# Substitutions in a minibinder against a streptococcal DUF1033 family protein

The target was a DUF1033 family protein from Streptococcus.

Target sequence: MYQVINLCGDFEPWWFLDDWKEDITELQEFSTFEEAEQHFLKQWQDLQKGFPYFESRSDYLAAFWDNKELRWCEECTEDLQQYHSILLLKDYQLISEDRYNDKLSISNAEPRQPSSCRLSL

Starting binder sequence: SEEEEREKIIEEVKEVLRKEPVVTEELIQSLANILRRQPSFSREDALRAAEMLLIVGKRRKKKAEEQQ

This is the structural model for those sequences.
Amino acid sequence: MYQVINLCGDFEPWWFLDDWKEDITELQEFSTFEEAEQHFLKQWQDLQKGFPYFESRSDYLAAFWDNKELRWCEECTEDLQQYHSILLLKDYQLISEDRYNDKLSISNAEPRQPSSCRLSL
Amino acid sequence: SEEEEREKIIEEVKEVLRKEPVVTEELIQSLANILRRQPSFSREDALRAAEMLLIVGKRRKKKAEEQQ
Repeated sequence: MYQVINLCGDFEPWWFLDDWKEDITELQEFSTFEEAEQHFLKQWQDLQKGFPYFESRSDYLAAFWDNKELRWCEECTEDLQQYHSILLLKDYQLISEDRYNDKLSISNAEPRQPSSCRLSL
Repeated sequence: SEEEEREKIIEEVKEVLRKEPVVTEELIQSLANILRRQPSFSREDALRAAEMLLIVGKRRKKKAEEQQ
């Protein structure tokens, strides 16, 4: 089964932190890659129109955001950037590399730096 | 080698996380696994992953306290 998943949360989708499924806002399953890809691409295009910034990868993982959309993190005492993400997975895993699509590897955001004032090496 | 450099970065970031009282060894091991899954990563990427796990650790601690 292929999953097309929308997330909304504090982190980009490619980290797959242990609790990442708690951020799922929409999930749809498909029996074929072609059906899943058609749905993914439509969602991807709608997200691109709705958000000023994005980072998208060839492995069908993409994050979209607006710098003004923040969530106060009481435990962190700081605002966290909110990410709206779209994923295409096979049995909840990254799809096979032979299906990667280099046309999806685009971004209009500069790489973010970590918050070095909380952690330093 | 490149593999040695990546493992050196992972160990450096793990030592940074060990200084944080909210970080468990389970979370530290999760960092290593997350970074090894990436096709490539910089030192800055590793610090970003460490900060995310610090946030996760703080949330877990708060959630556990609310269940008391």

All structures and binding outcomes here were predicted computationally, and none was measured in an experiment.

## Trial 1: R37K

I'd call R37K neutral for predicted binding. From the binder's second helix, the arginine had hydrogen-bonded to the backbone of target W15 and F16, whereas lysine found no lasting partner. Those bonds seemed dispensable, and the starting design stayed in place.

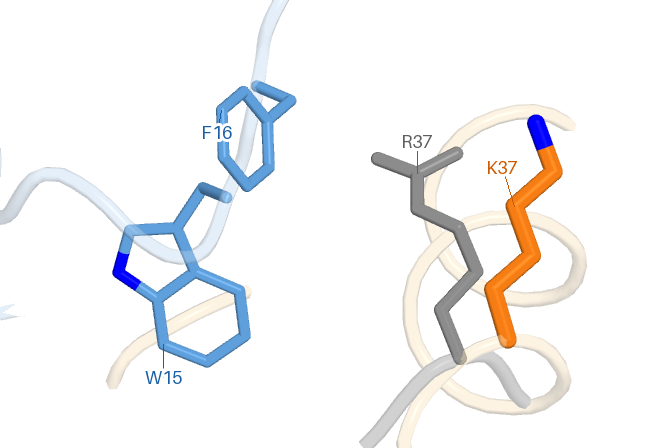
R37K beside target W15 and F16, with the old side chain in gray, the new one in orange and target residues in blue. The close-ups each come from a single predicted structure, whose polar contacts are dashed; the text goes by what most predictions agree on, which may be fewer bonds.

## Trial 2: Q38A + A49L

With Q38A + A49L in place, the target was predicted to be engaged about as well as before. In a binder loop, alanine gave up the glutamine's hydrogen bond to the target W14 backbone and its packing against W15. In the third helix, L49 still touched target W15, and binder V56 gained contact with target F11. Gains may have offset losses; the pair was not kept.

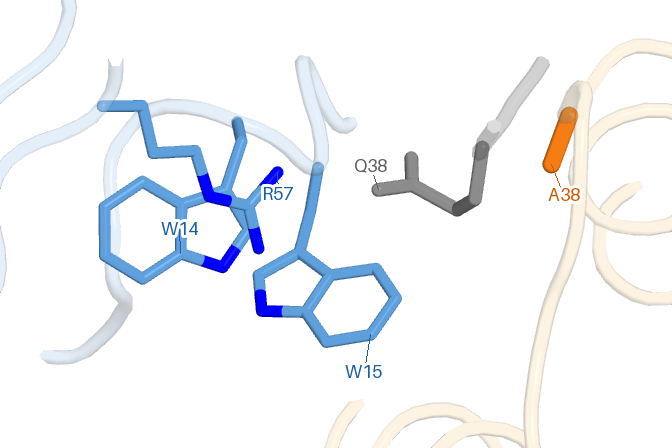
Q38A with target W14, W15 and R57.

## Trial 3: L47E

After L47E, the binder was expected to bind much as before. The third-helix leucine had rested against target P114 and L121, while glutamate held no consistent contact. The binder also shifted, taking its I34 off target W15 and bringing its I10 there instead. That rearrangement may have masked a local cost, and the leucine stayed.

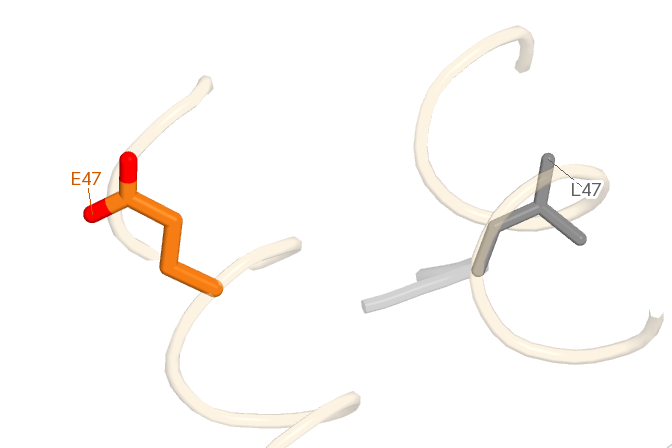
L47E with the old binder superimposed on the new pose and no target residue near enough to draw.

## Trial 4: K58Y

I'd rate K58Y a draw for predicted binding, and it was not carried forward. Tyrosine kept this third-helix position against target E75, reached C76 and removed a positive charge near target R118. Meanwhile, the salt bridge to target E75 passed from binder R59 to K62, apparently with little net effect.

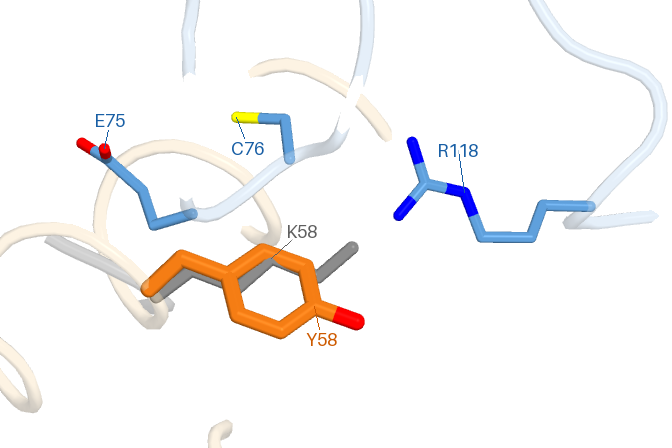
K58Y with target E75, C76 and R118.

## Trial 5: Q38V + I55L

With Q38V + I55L, predicted engagement was worse than for the starting design, still the best design so far. Binder Q38 had contacted target W14 and W15, and I55, in the third helix, had sat against target F11, C76 and L80. The variant could not be placed reliably. Leucine's different branching may have suited that hydrophobic patch poorly, but the two substitutions could not be separated.

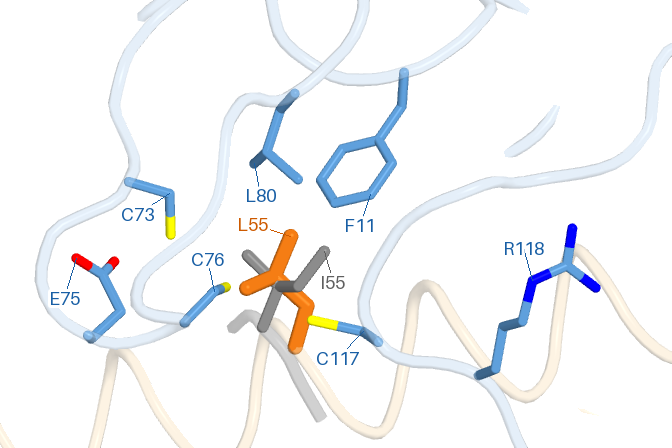
I55L amid target residues including F11, C76 and L80.

## Trial 6: Q38I + L53P

After Q38I + L53P, the binder was predicted to bind far more loosely, and both were dropped. No dependable complex emerged. Isoleucine lacks the amide with which glutamine hydrogen-bonds, but alanine had been tolerated there in trial 2. Binder L53 had only grazed target L17, so I suspected that proline had disrupted the third helix itself.

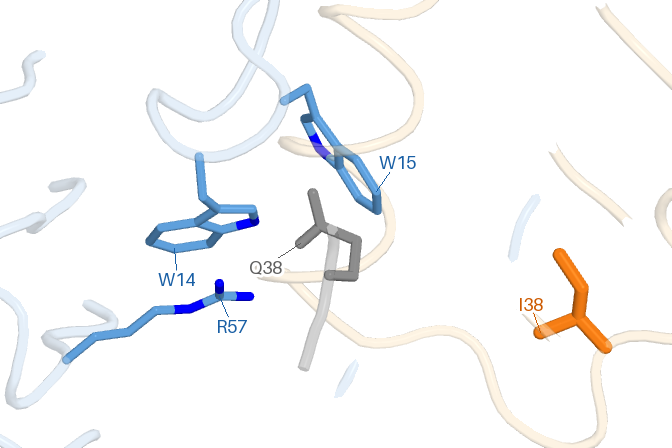
Q38I near target W14, W15 and R57, with the variant superimposed on the earlier pose.

## Trial 7: L47E + K62R

I'd call L47E + K62R neutral for modelled binding, so the starting design remained. Glutamate again lost the leucine's contacts with target P114 and L121, while R62, late in the third helix, lay more fully against target E75. The binder moved again, now with its K14 hydrogen-bonding to the backbone of target W15 and F16, which may have compensated.

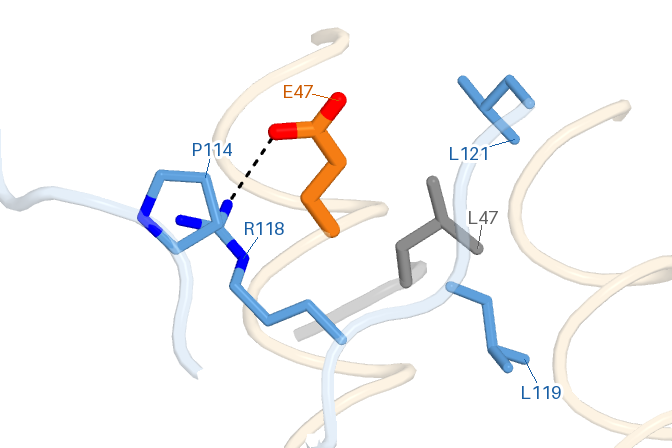
L47E with target P114, R118, L119 and L121.

## Trial 8: R59I

With R59I in place, the target was predicted to be engaged far better, and this became the best design so far. The third-helix arginine had formed salt bridges with target D10 and E75, but had also sat near the positive charge of target R71. Isoleucine lay against target C73 and E75, and binder Q38 gained a hydrogen bond to target R57. My reading was that compact nonpolar packing, free of that repulsion, was worth more here than the salt bridges.

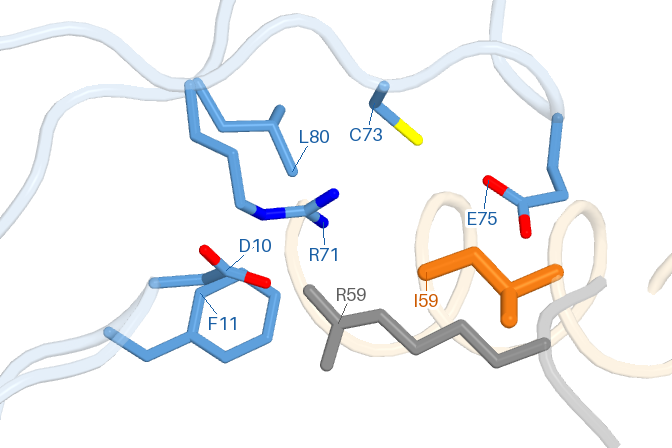
R59I among target residues including D10, R71, C73 and E75.

## Trial 9: A49Y + M52W

After A49Y + M52W, predicted binding was far looser than with R59I alone. Binder A49 had touched target W15, and M52, a helical turn away, had fitted against target F11, W15 and L17. Two large aromatic side chains may have overcrowded that surface, though there was no trustworthy pose to confirm it.

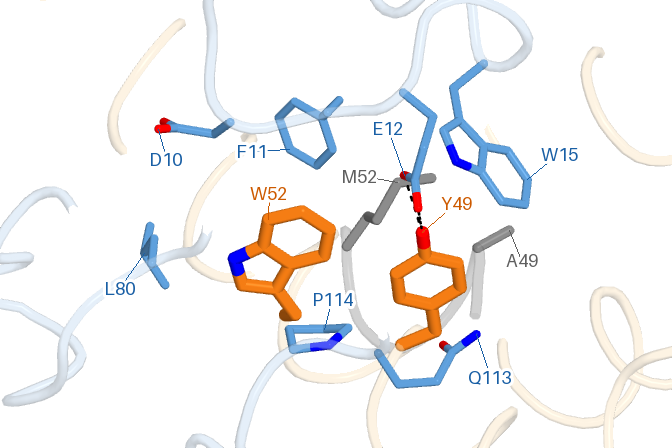
A49Y + M52W with target residues including F11, E12 and W15.

## Trial 10: L53K + K62R

I'd call L53K + K62R a heavy loser for predicted binding against the R59I design. The contacts did not explain it: binder position 53 still skimmed target L17, and position 62 still met target E75. Since adding K62R to L47E had changed little, I suspected that a charge at 53 disturbed the binder's own packing.

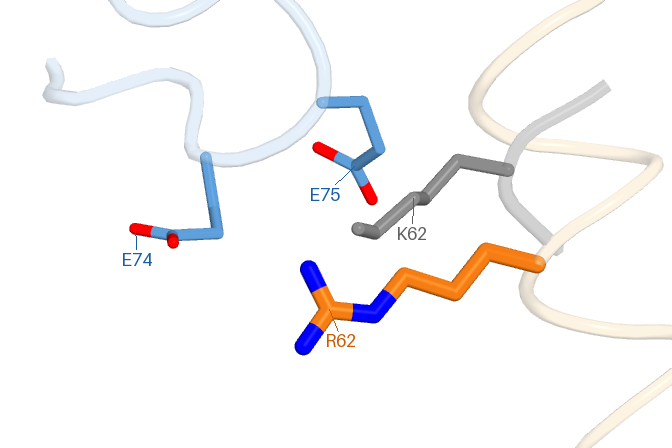
K62R beside target E74 and E75.

## Trial 11: A50M + L53I

With A50M + L53I, modelled engagement improved, and both joined R59I in the best design so far. In the third helix, A50 had scarcely reached target L119, whereas methionine lay against both L119 and L121. Binder V13 also gained contact with target L121, while I53 stayed at the fringe of target L17. Better coverage of the target's terminal leucines was a plausible cause, although neither substitution was tried alone.

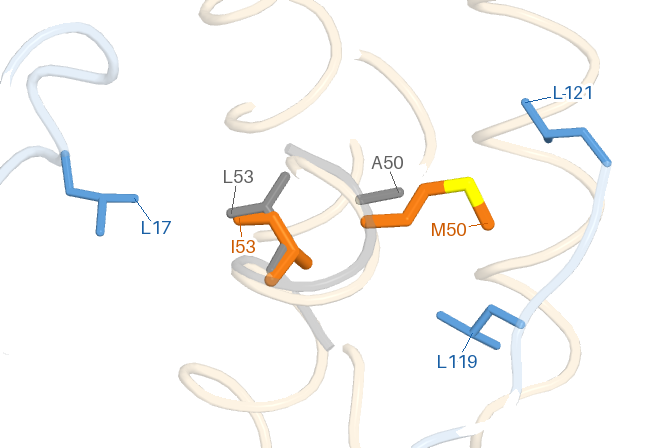
A50M + L53I with target L17, L119 and L121.

## Trial 12: R48L + A49G

After R48L + A49G, the binder was expected to bind tighter still, and both were carried forward. Binder R48 had formed a salt bridge with target E12 but lain against the like-charged target R112. Leucine kept the packing with target W15 and R112 and added P114, while glycine next door only brushed W15. Binder L47 and E51 also gained contact with target P114, as binder R37 and Q38 lost hydrogen bonds to the target backbone. As at position 59, relieving repulsion may have helped, but the glycine could share the credit.

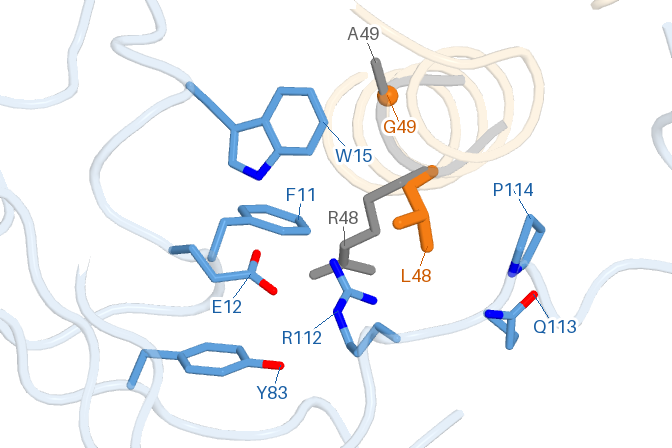
R48L + A49G with target residues including E12, W15, R112 and P114.

## Trial 13: E44T + I55N

I'd count E44T + I55N a loser for predicted binding relative to the trial 12 design. Threonine preserved the third helix's contact with target P114. Asparagine still touched target C76 and hydrogen-bonded to E78, but lost F11 and L80. The new polar bond probably did not repay the lost hydrophobic packing.

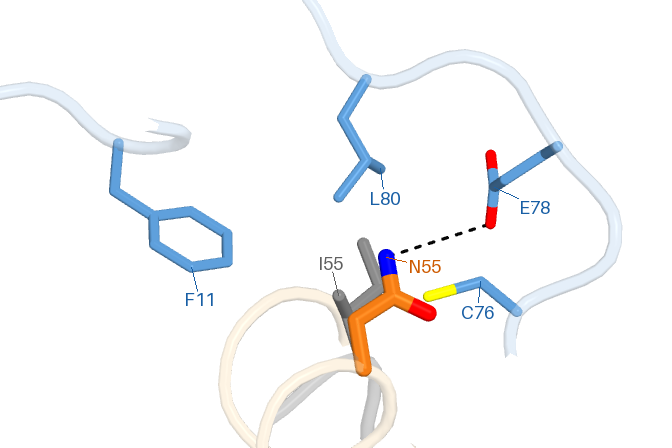
I55N with target F11, C76, E78 and L80.

## Trial 14: I55M

With I55M in place, the target was predicted to be held less well than by the best design so far. Methionine met the same target residues, F11, C76 and L80, so the contacts alone gave no explanation. Isoleucine's stiffer, branched shape may have fitted more snugly, and it was retained.

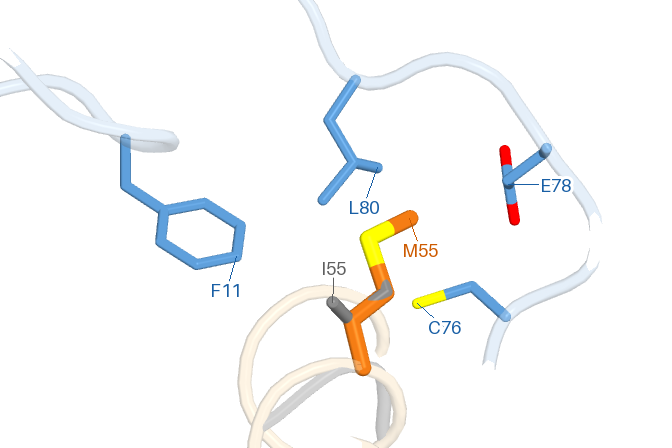
I55M with target F11, C76, E78 and L80.

## Trial 15: G49I + E51L

After G49I + E51L, computed binding was far weaker, and the pair was discarded. Binder E51 had lain against target P114 and hydrogen-bonded to the S115 backbone, a bond leucine's side chain cannot make. Isoleucine might also have crowded target W15, although leucine at binder position 49 had been tolerated in an earlier background. Without a reliable pose, both ideas remained conjecture.

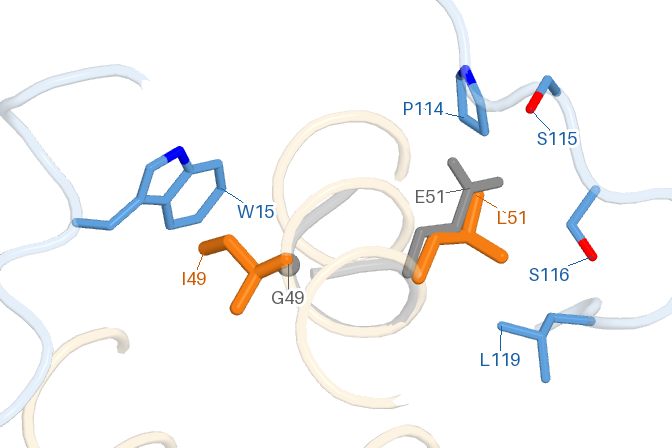
G49I + E51L superimposed on the earlier pose, near target residues including W15, P114 and S115.

## Trial 16: M52W + I59N

I'd call M52W + I59N a large loss for predicted binding, leaving the best design so far unchanged. The variant found no convincing placement. Tryptophan added bulk where methionine had met target F11, W15 and L17, and asparagine put a polar group where isoleucine had met target C73 and E75. Both variants containing M52W fared badly, but neither isolated it.

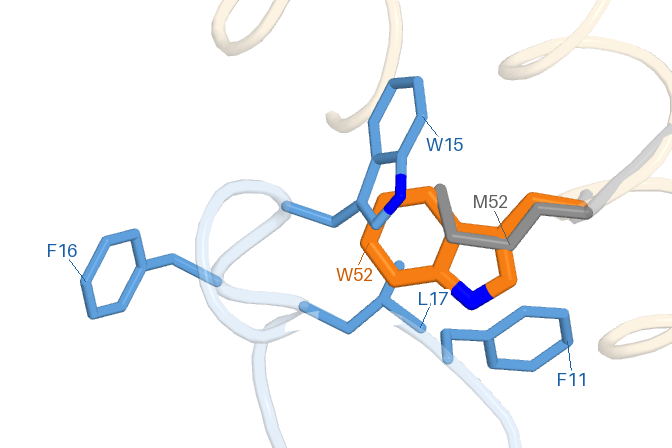
M52W superimposed on the earlier pose, with target F11, W15, F16 and L17.

## Trial 17: I34E + R60Y

With I34E + R60Y, predicted engagement was far worse than for the best design so far. In the second helix, glutamate kept contact with target W15 and added W14 and a salt bridge to R57. In the third, tyrosine replaced the arginine's salt bridges to target D18 and D19 with hydrogen bonds and packing. Binder L48 lost target W15, and binder M52 lost target L17. Removing the charge facing the aspartates, or adding one beside the tryptophans, could have been responsible.

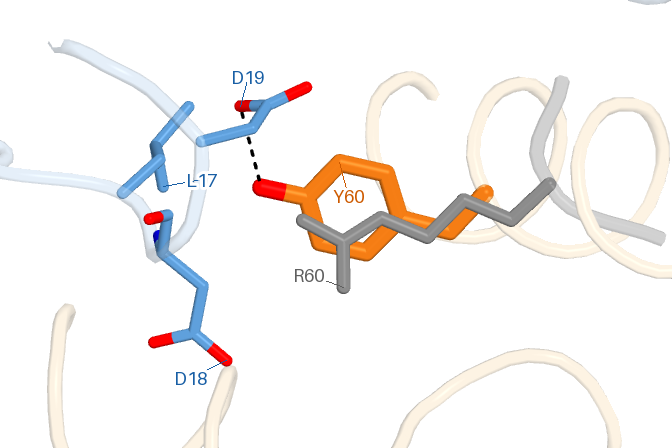
R60Y with target L17, D18 and D19.

## What this target wants from a binder

The best design overall came from trial 12 and carried R48L + A49G + A50M + L53I + R59I. It was predicted to bind far better than the start, with a confidently modelled interface.

Final binder sequence: SEEEEREKIIEEVKEVLRKEPVVTEELIQSLANILRRQPSFSREDALLGMEMILIVGKIRKKKAEEQQ

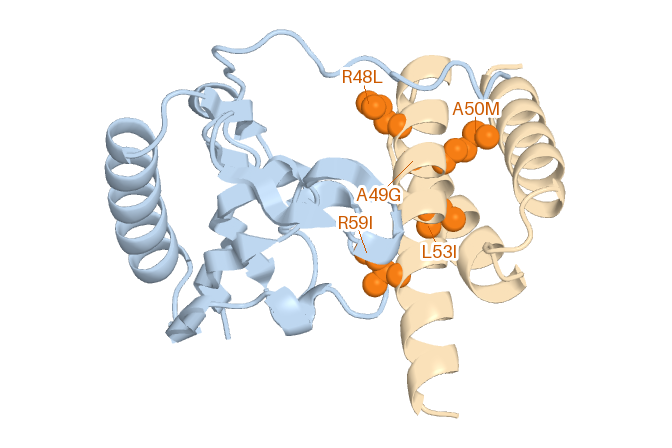
The final complex, with the target in pale blue, the binder in pale orange and side chains that differ from the start as orange spheres.

The predictions favored a largely nonpolar face on the binder's third helix. The clearest preferences were isoleucine at 59, against target C73 and E75, and isoleucine at 55, against target F11, C76 and L80. Binder L48 and M52 covered target W15, while binder L47 and M50 covered target L119 and L121. The best design also had glycine at 49, a nonpolar residue at 53, E51 bonded to the target S115 backbone and R60 paired with target D18 and D19, though the evidence for these came from paired substitutions.

The predictions argued against arginine beside target R71, and possibly R112, even when it formed salt bridges, and against replacing binder I55. More tentatively, they disfavored tryptophan at binder position 52 and proline or lysine at 53. The hydrogen bonds from binder R37 and Q38 to the target backbone appeared expendable.